Target, a thioredoxin family protein from Brevibacillus: MPDEQEKNTLMVFTNDMCGTCKHVITELDHVKRHYTDLRIIVVSSPIYYEEGLQVPDGVHLIRSDELMNTYLIHSVPTAMLIDREGIILATQSVSSYENIMDMIGLSAEKVS

Starting binder, a nanobody (VHH): EVQLVESGGGLVQAGGSLRLSCVASGIGANVDHMAWYRQPPGNERDWVATILFGLTIYADSVKGRFTVSRDNAKNTLYLQMNSLEPEDTATYYCWDLDNDIWGQGTLVTVSS

Predicted complex (target, then binder):
């Protein structure tokens, strides 16, 4: 299939009991404004479901353990950057906007 | 510009079935990376299902009852909803994750 509109993807793995996760989620609109071609997805484990979880506009929310299991994510919050070809560029624990931006920046340096 | 139009909503009795369509149009339109969301009356928008990177992922509340499919030749995403319950009553939206575009929604009402 042609992928001419494929974006890089940032996945942020979270759960509803995690205060750091909630903080990171509130910062994702800043990440999206900086990287306008970045697809941003929050993957939240439904095990500790809390009604009313909100993500910024333009951020996609998946409430399932399926992607966590597929990518072997065992702690939250964890960010994962995936390139336009589906290759994982980075996976690391994050606690802030700065951590996310550092991860993305280091991945761009490796490519250049 | 990409546009999305949902259709197929209506009134159905509990236990019934309904198929929703989401047609993508415009330059660069496709249905490769798409999501279904729903907004129950008076409540926040909830995630239903996502197609991304060749994976189809469902919310726990709809697994086994709802099925996402596509007709790429028509740029159309489908949501087959079976065993409908009154709790499935909502306006259903499709979302294009690549273009960050929402449809205007189609109302599904499930009566007991």
């Amino acid at each position: 299939m042609p992928d001419e509109q494929e974006k890089n993807t940032l996945m942020v793995f979270t759960n509803d009991m995690c205060g750091t996760c909630k903080h990171v989620i509130t910062e994702l609109d800043h990440v999206k404004r900086h990287y306008t071609d970045l697809r941003i997805i929050v993957v939240s484990s439904p095990i500790y479901y809390e009604e009313g979880l909100q993500v910024p506009d333009g951020v996609h929310l998946i409430r399932s353990d399926e992607l966590m299991n597929t990518y072997l994510i065992h702690s939250v919050p964890t960010a994962m950057l995936i390139d336009r070809e589906g290759i994982i560029l980075a996976t690391q624990s994050v606690s802030s906007y700065e951590n996310i931006m550092d991860m993305i920046g280091l991945s761009a340096e490796k490519v250049s | 510009e990409v546009q999305l139009v949902e259709s197929g909503g209506g009134l159905v009795q509990a236990g019934g079935s309904l198929r929703l369509s989401c047609v993508a149009s415009g330059i660069g339109a496709n249905v490769d990376h798409m999501a279904w969301y729903r907004q129950p009356p008076g409540n926040e928008r909830d995630w239903v299902a996502t197609i991304l990177f060749g994976l189809t992922i469902y919310a726990d509340s709809v697994k086994g009852r709802f099925t996402v499919s596509r007709d790429n030749a028509k740029n159309t995403l489908y949501l087959q909803m079976n065993s409908l319950e009154p709790e499935d009553t909502a306006t259903y939206y499709c979302w294009d994750l690549d273009n960050d575009i929402w449809g205007q929604g189609t109302l599904v009402t499930v009566s007991s």

Residues are numbered sequentially along each chain, not by an antibody scheme. The nanobody starts on target strands bearing Thr9, Met11, Arg39, His60 and Ile62, flanked by Lys7 in a loop and Glu66 and Leu67 in a helix. All structures and binding outcomes here are computed, not measured. Swaps are always in the binder, and each variant is compared with the baseline, the best design so far.

## Variant 1

Phe53 in CDR2 rests on target Thr9, Met11 and Ile82; Asn99 in CDR3 grazes target Gln5 and Lys7. Does F53W+N99E sacrifice predicted binding strength?

Result: No, predicted strength is about the same, and the baseline stays. Trp53 covers the same residues and Glu99 only brushes Lys7, so the larger ring and new charge seem to add little.

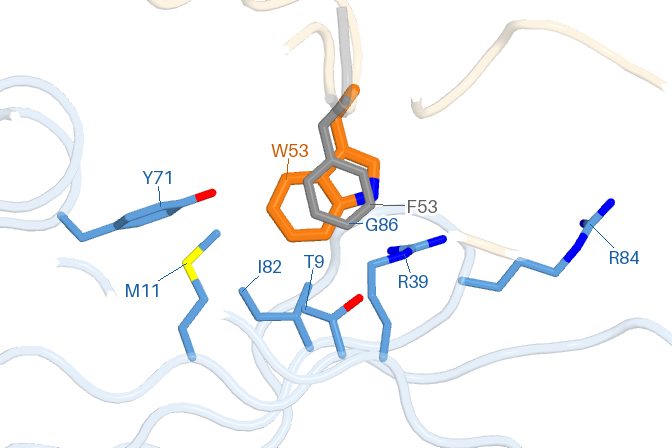
F53W near target Thr9, Met11 and Ile82, with the old side chain gray, the new orange and the target blue. Here and below, any dashes link polar atoms that lie close in one sampled model; a bond that most other predictions lack is treated as absent in the text.

## Variant 2

Asp32 in CDR1 lies near the like-charged target Asp3. Asp98 in CDR3 salt-bridges target Arg39, and its backbone hydrogen-bonds to target Lys7. Is D32E+D98I predicted to be the better binder?

Result: No, it is predicted far worse, with no reliable pose. Isoleucine cannot pair with Arg39, and glutamate keeps the repulsive charge; either may matter.

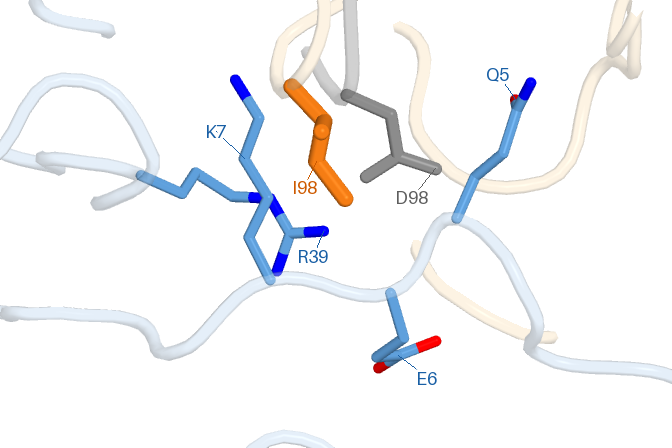
D98I near target Lys7 and Arg39, laid onto the baseline pose.

## Variant 3

Leu97 in CDR3 leans on target Arg39 and His60, while Asn99 is peripheral. Is L97P+N99T bad news for binding?

Result: Yes, predicted binding suffers badly, and the complex cannot be placed with confidence. Proline restricts the backbone and may distort CDR3, though its effect is not isolated.

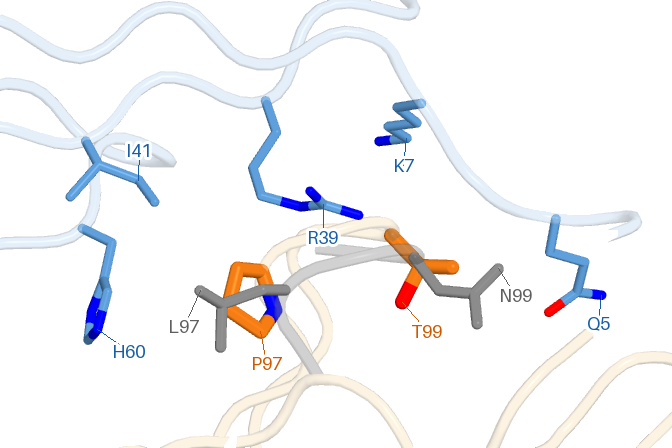
L97P+N99T near target Lys7, Arg39 and His60, laid onto the baseline pose.

## Variant 4

His33 in CDR1 lies against target Arg39 and hydrogen-bonds to it; Leu97 touches the same arginine and target His60. Is H33N+L97I worth synthesizing for tighter binding?

Result: No, it is predicted to bind worse. Asn33 makes no lasting contact, Ile97 keeps only His60, and binder Leu52 also leaves Arg39. Uncovering that arginine is a plausible cost.

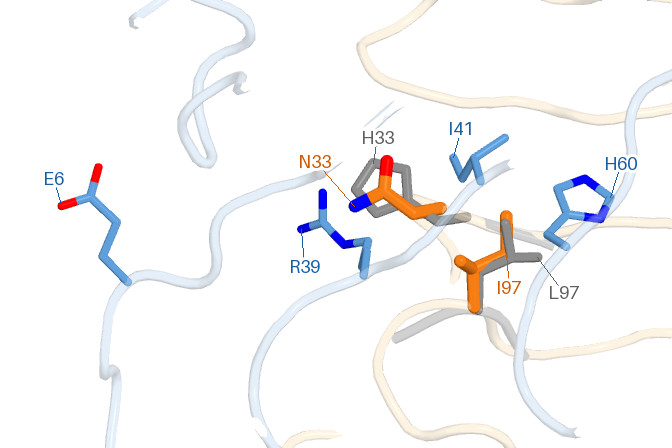
H33N+L97I near target Arg39 and His60.

## Variant 5

Ile27 in CDR1 grazes target Gln5, and His33 holds target Arg39. In CDR2, Thr56 skims target Glu66, while Ile57 sits on target Ile62, Glu66 and Leu67. Would I27Y+H33K+T56R+I57G likely compromise the binder's hold?

Result: Yes, the predicted hold is far weaker, and no dependable pose emerges. Lysine may repel Arg39, and glycine removes a packing side chain, but the swaps cannot be judged separately.

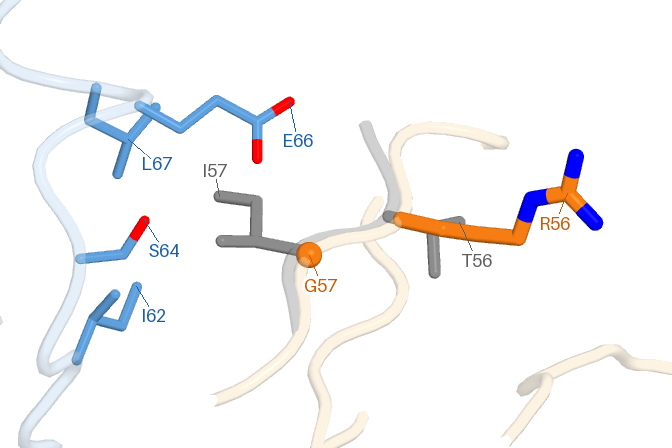
T56R+I57G near target Ile62, Glu66 and Leu67, laid onto the baseline pose.

## Variant 6

Ile57 meets the target helix, and neighboring Tyr58 brushes target Ser64. Asp98 pairs with target Arg39 beside the peripheral Asn99. Does I57F+Y58F+D98S+N99S sacrifice binding strength?

Result: No, predicted strength is roughly preserved; the baseline stays. Phe57 keeps the old contacts, while Phe58 and Ser99 contribute little contact. Ser98 hydrogen-bonds to Arg39, perhaps standing in for the salt bridge, although binder His33 loses its own bond there.

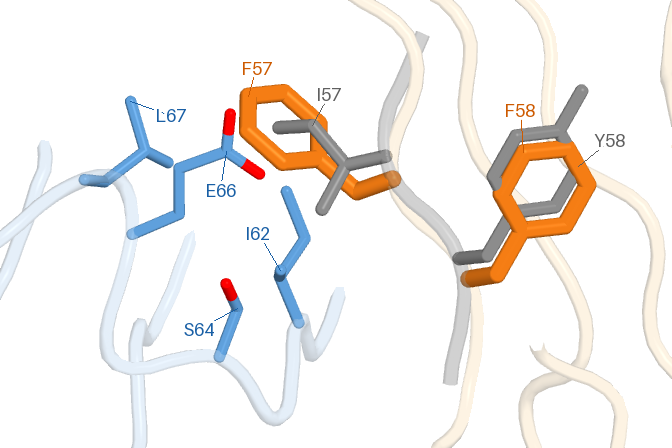
I57F+Y58F near target Ile62, Ser64, Glu66 and Leu67.

## Variant 7

Leu52 in CDR2 rests on target Arg39, and Ile57 on target Ile62, Glu66 and Leu67. Is L52N+I57L predicted to be the better binder?

Result: No, it is predicted much worse, and its placement is uncertain. Asparagine removes a hydrophobic surface, and leucine branches differently from isoleucine; either could disturb CDR2 packing.

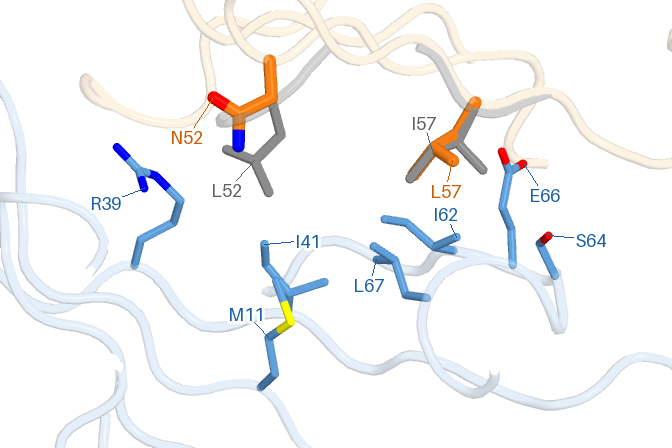
L52N+I57L near target Arg39, Ile62 and Leu67, laid onto the baseline pose.

## Variant 8

Gly28 in CDR1 skims target Gln5. His33 and Leu97 flank target Arg39, and Ile57 meets the target helix. Is G28S+H33F+I57V+L97V bad news for binding?

Result: No, the prediction is neutral, leaving the baseline unchanged. Phe33 covers target Arg39 and Ile41, Val57 keeps target Glu66 and Leu67, and binder Lys63 gains a salt bridge to Glu66. Val97 and binder Leu52 lose Arg39, so gains and losses may cancel.

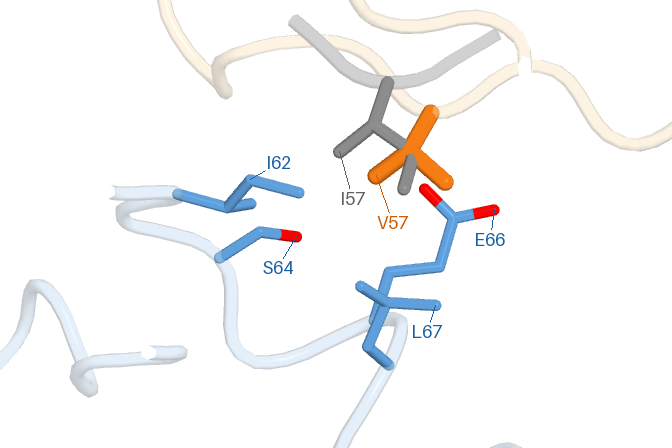
I57V near target Ile62, Glu66 and Leu67.

## Variant 9

Ile27 and Tyr58 graze the target. Trp95 in CDR3 lies across target Gly58, Val59 and His60, and Asp98 pairs with target Arg39. Is I27V+Y58L+W95R+D98S worth synthesizing for tighter binding?

Result: No, it is expected to bind worse. The nanobody adopts a different pose, where Ser98 only brushes target Ile62 and the other new residues make no stable contact. Losing tryptophan's broad ring is a plausible cause, since Ser98 was tolerated in variant 6.

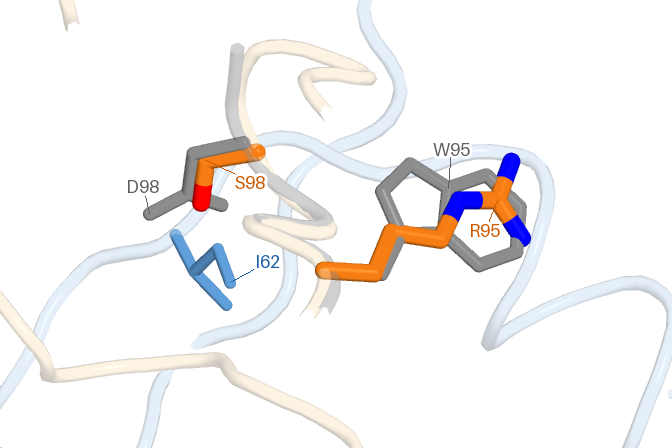
W95R+D98S near target Ile62, with the old binder laid onto the new pose.

## Variant 10

His33 hydrogen-bonds to target Arg39, and Ile57 touches target Ile62, Glu66 and Leu67. Would H33F+I57V likely compromise the binder's hold?

Result: Unlikely; the predicted hold tightens, and this becomes the baseline. Phe33 lies against target Arg39 and Arg84, as suits an aromatic ring near positive charges. Val57 keeps Glu66 and Leu67. Salt bridges form from binder Asp32 to Arg84 and binder Lys63 to Glu66. Comparison with variant 8 suggests that G28S, L97V or both masked this pair's benefit.

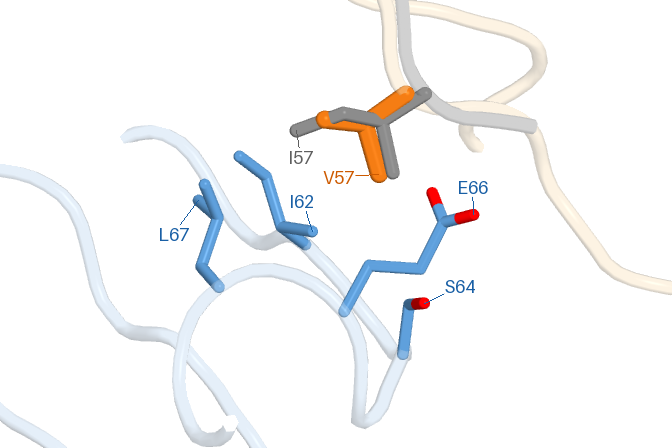
I57V near target Ile62, Ser64, Glu66 and Leu67.

## Variant 11

Leu97 now rests on target Ile41 and His60, and Asp98 salt-bridges target Arg39 and Arg84. Does L97S+D98Q sacrifice binding strength?

Result: Yes, predicted strength falls sharply. Ser97 hydrogen-bonds to Arg39 but gives up Ile41 and His60, while Gln98 keeps only the backbone bond to target Lys7. The new bond apparently cannot repay the lost packing and charge pairing.

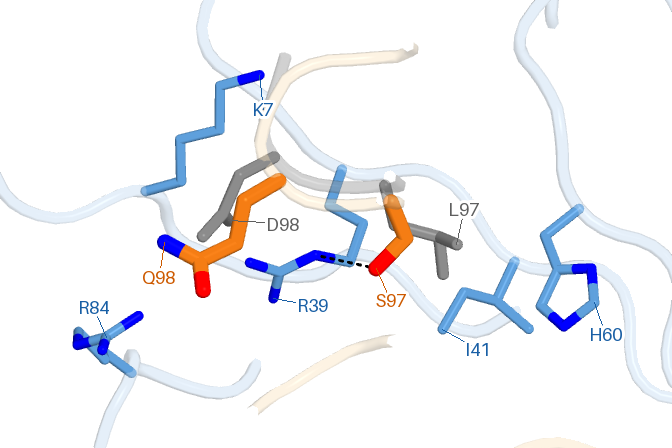
L97S+D98Q near target Arg39, Ile41, His60 and Arg84.

## Variant 12

Phe53 sits among target Thr9, Met11, Ile82, Arg84 and Gly86. Leu55 and Tyr58 skim the target helix, and Leu97 touches target Ile41 and His60. Is F53Y+L55R+Y58L+L97I predicted to be the better binder?

Result: Yes, it is predicted better and becomes the baseline. The pose shifts, and Tyr53 hydrogen-bonds to target Thr9 and the backbone of target Lys7, Thr9 and Asp83. Ile97's backbone bonds to His60, and binder Asp60's to target Glu66, while Arg55 and Leu58 stay peripheral. Binder Asp32 and Phe33 lose Arg84. Tyrosine's hydroxyl plausibly suits this partly polar pocket, but no swap can take sole credit.

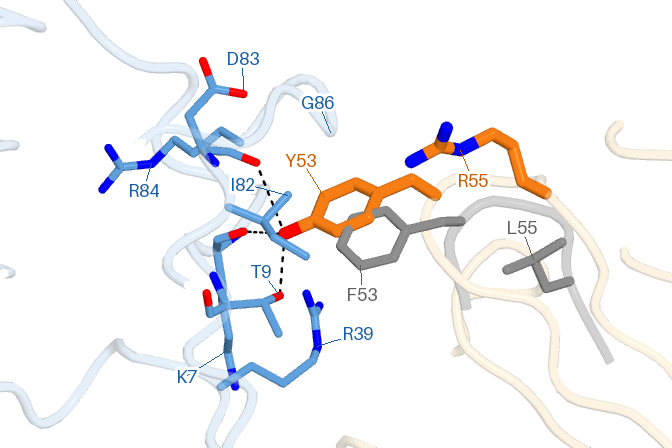
F53Y+L55R near target Lys7, Thr9, Asp83 and Gly86.

## Variant 13

Thr50 in CDR2 now just brushes target Ile62 and Leu67, and Val57 sits on target Glu66, Leu67 and Thr70. Is T50I+V57M bad news for binding?

Result: Yes, predicted binding suffers greatly, with no trustworthy pose. Both side chains grow, and together they may crowd the space beside the helix.

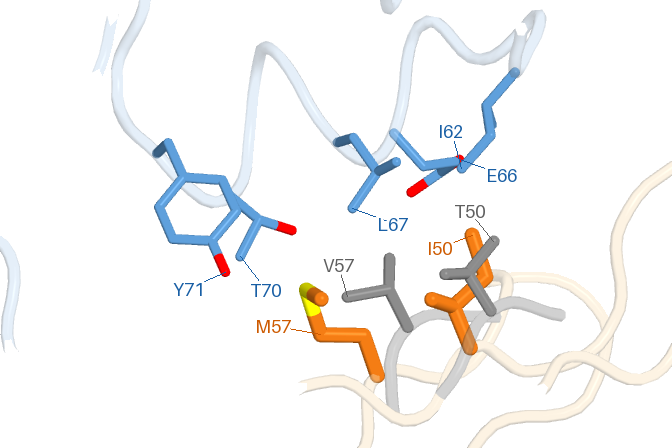
T50I+V57M near target Ile62, Leu67 and Thr70, laid out without a confident pose for the variant.

## Variant 14

Leu52 now touches target Met11 and Ile41, while Asn99 has no lasting contact. Is L52I+N99G worth synthesizing for tighter binding?

Result: Likely yes; it is predicted to bind better and becomes the baseline. Ile52 keeps only Met11, and Gly99 stays clear of the target. The contacts do not explain the gain, which might come from loop shape.

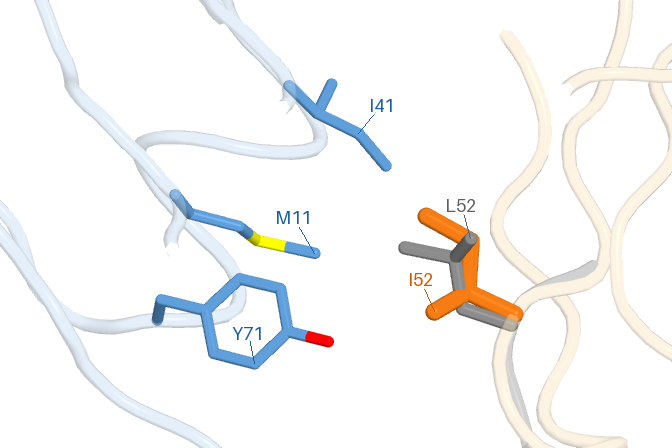
L52I near target Met11 and Ile41.

## Variant 15

Asn30 in CDR1 hydrogen-bonds to target Glu6, and Ala59 in CDR2 grazes target Glu66. Would N30L+A59G likely compromise the binder's hold?

Result: Yes, the predicted hold weakens, and the baseline stays. Leu30 loses contact, Gly59 still skims Glu66, and binder Tyr53 trades its bond to target Thr9's backbone for one to target Arg39. Leucine's inability to bond with Glu6 may contribute.

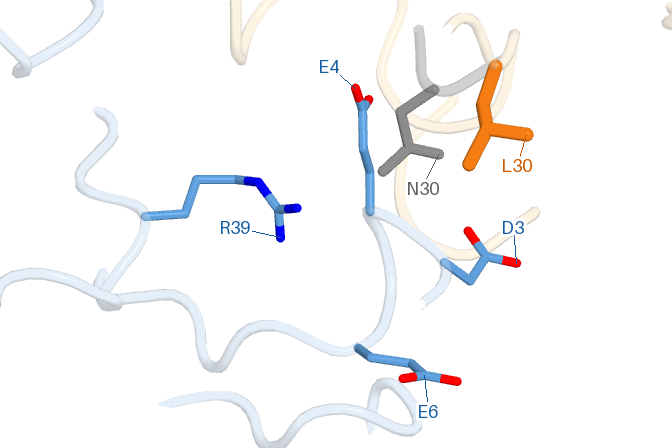
N30L near target Glu6 and Arg39.

## Variant 16

Leu58 brushes target Glu66. Asp98 salt-bridges target Arg39 and lies near the like-charged target Glu6. Does L58Y+D98E sacrifice binding strength?

Result: Yes, predicted strength drops steeply. Tyr58 stays peripheral, while Glu98 salt-bridges target Lys7 and Arg39 and makes a backbone bond to target His60. These apparently favorable contacts leave the loss unexplained.

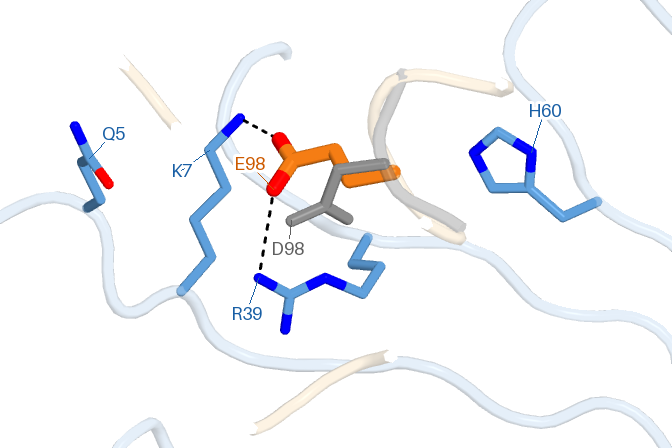
D98E near target Lys7, Arg39 and His60.

## The final design

Variant 14 is the best overall, carrying H33F+L52I+F53Y+L55R+I57V+Y58L+L97I+N99G. It is predicted to bind far better than the start, with a confidently modelled interface.

Final sequence: EVQLVESGGGLVQAGGSLRLSCVASGIGANVDFMAWYRQPPGNERDWVATIIYGRTVLADSVKGRFTVSRDNAKNTLYLQMNSLEPEDTATYYCWDIDGDIWGQGTLVTVSS

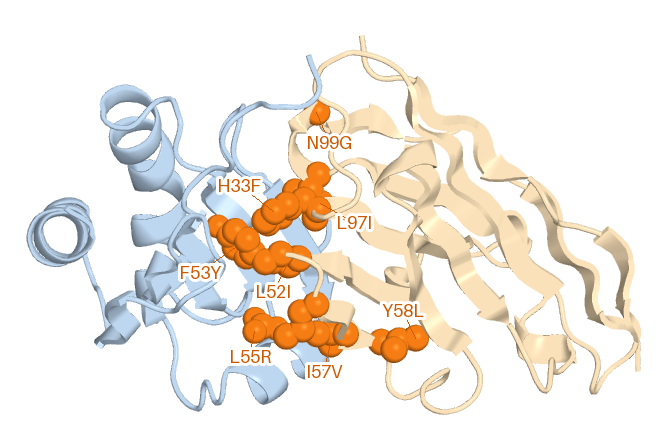
The final complex, with the target pale blue, the binder pale orange and side chains changed from the start as orange spheres.

## What this target wants

The predictions favor aromatic rings at binder positions 33 and 53: phenylalanine against target Arg39, and tyrosine bonding to the backbone around target Thr9 and Asp83. They favor branched hydrophobic residues nearby, with Ile52 on target Met11, Val57 on the target helix, and Ile97 on target Ile41 and His60.

The best design also keeps Trp47 and Trp95 on target Ile62, Asn30 bonded to target Glu6, and Asp98 paired with Arg39. At 98, serine is tolerated in one setting, while every variant with isoleucine, glutamine or glutamate fares far worse.

The predictions disfavor variants with asparagine or lysine at 33, asparagine at 52, arginine at 95, proline or serine at 97, or joint enlargement of 50 and 57. Because the swaps come in groups, these are lessons about combinations, and extra contacts alone do not guarantee better predicted binding.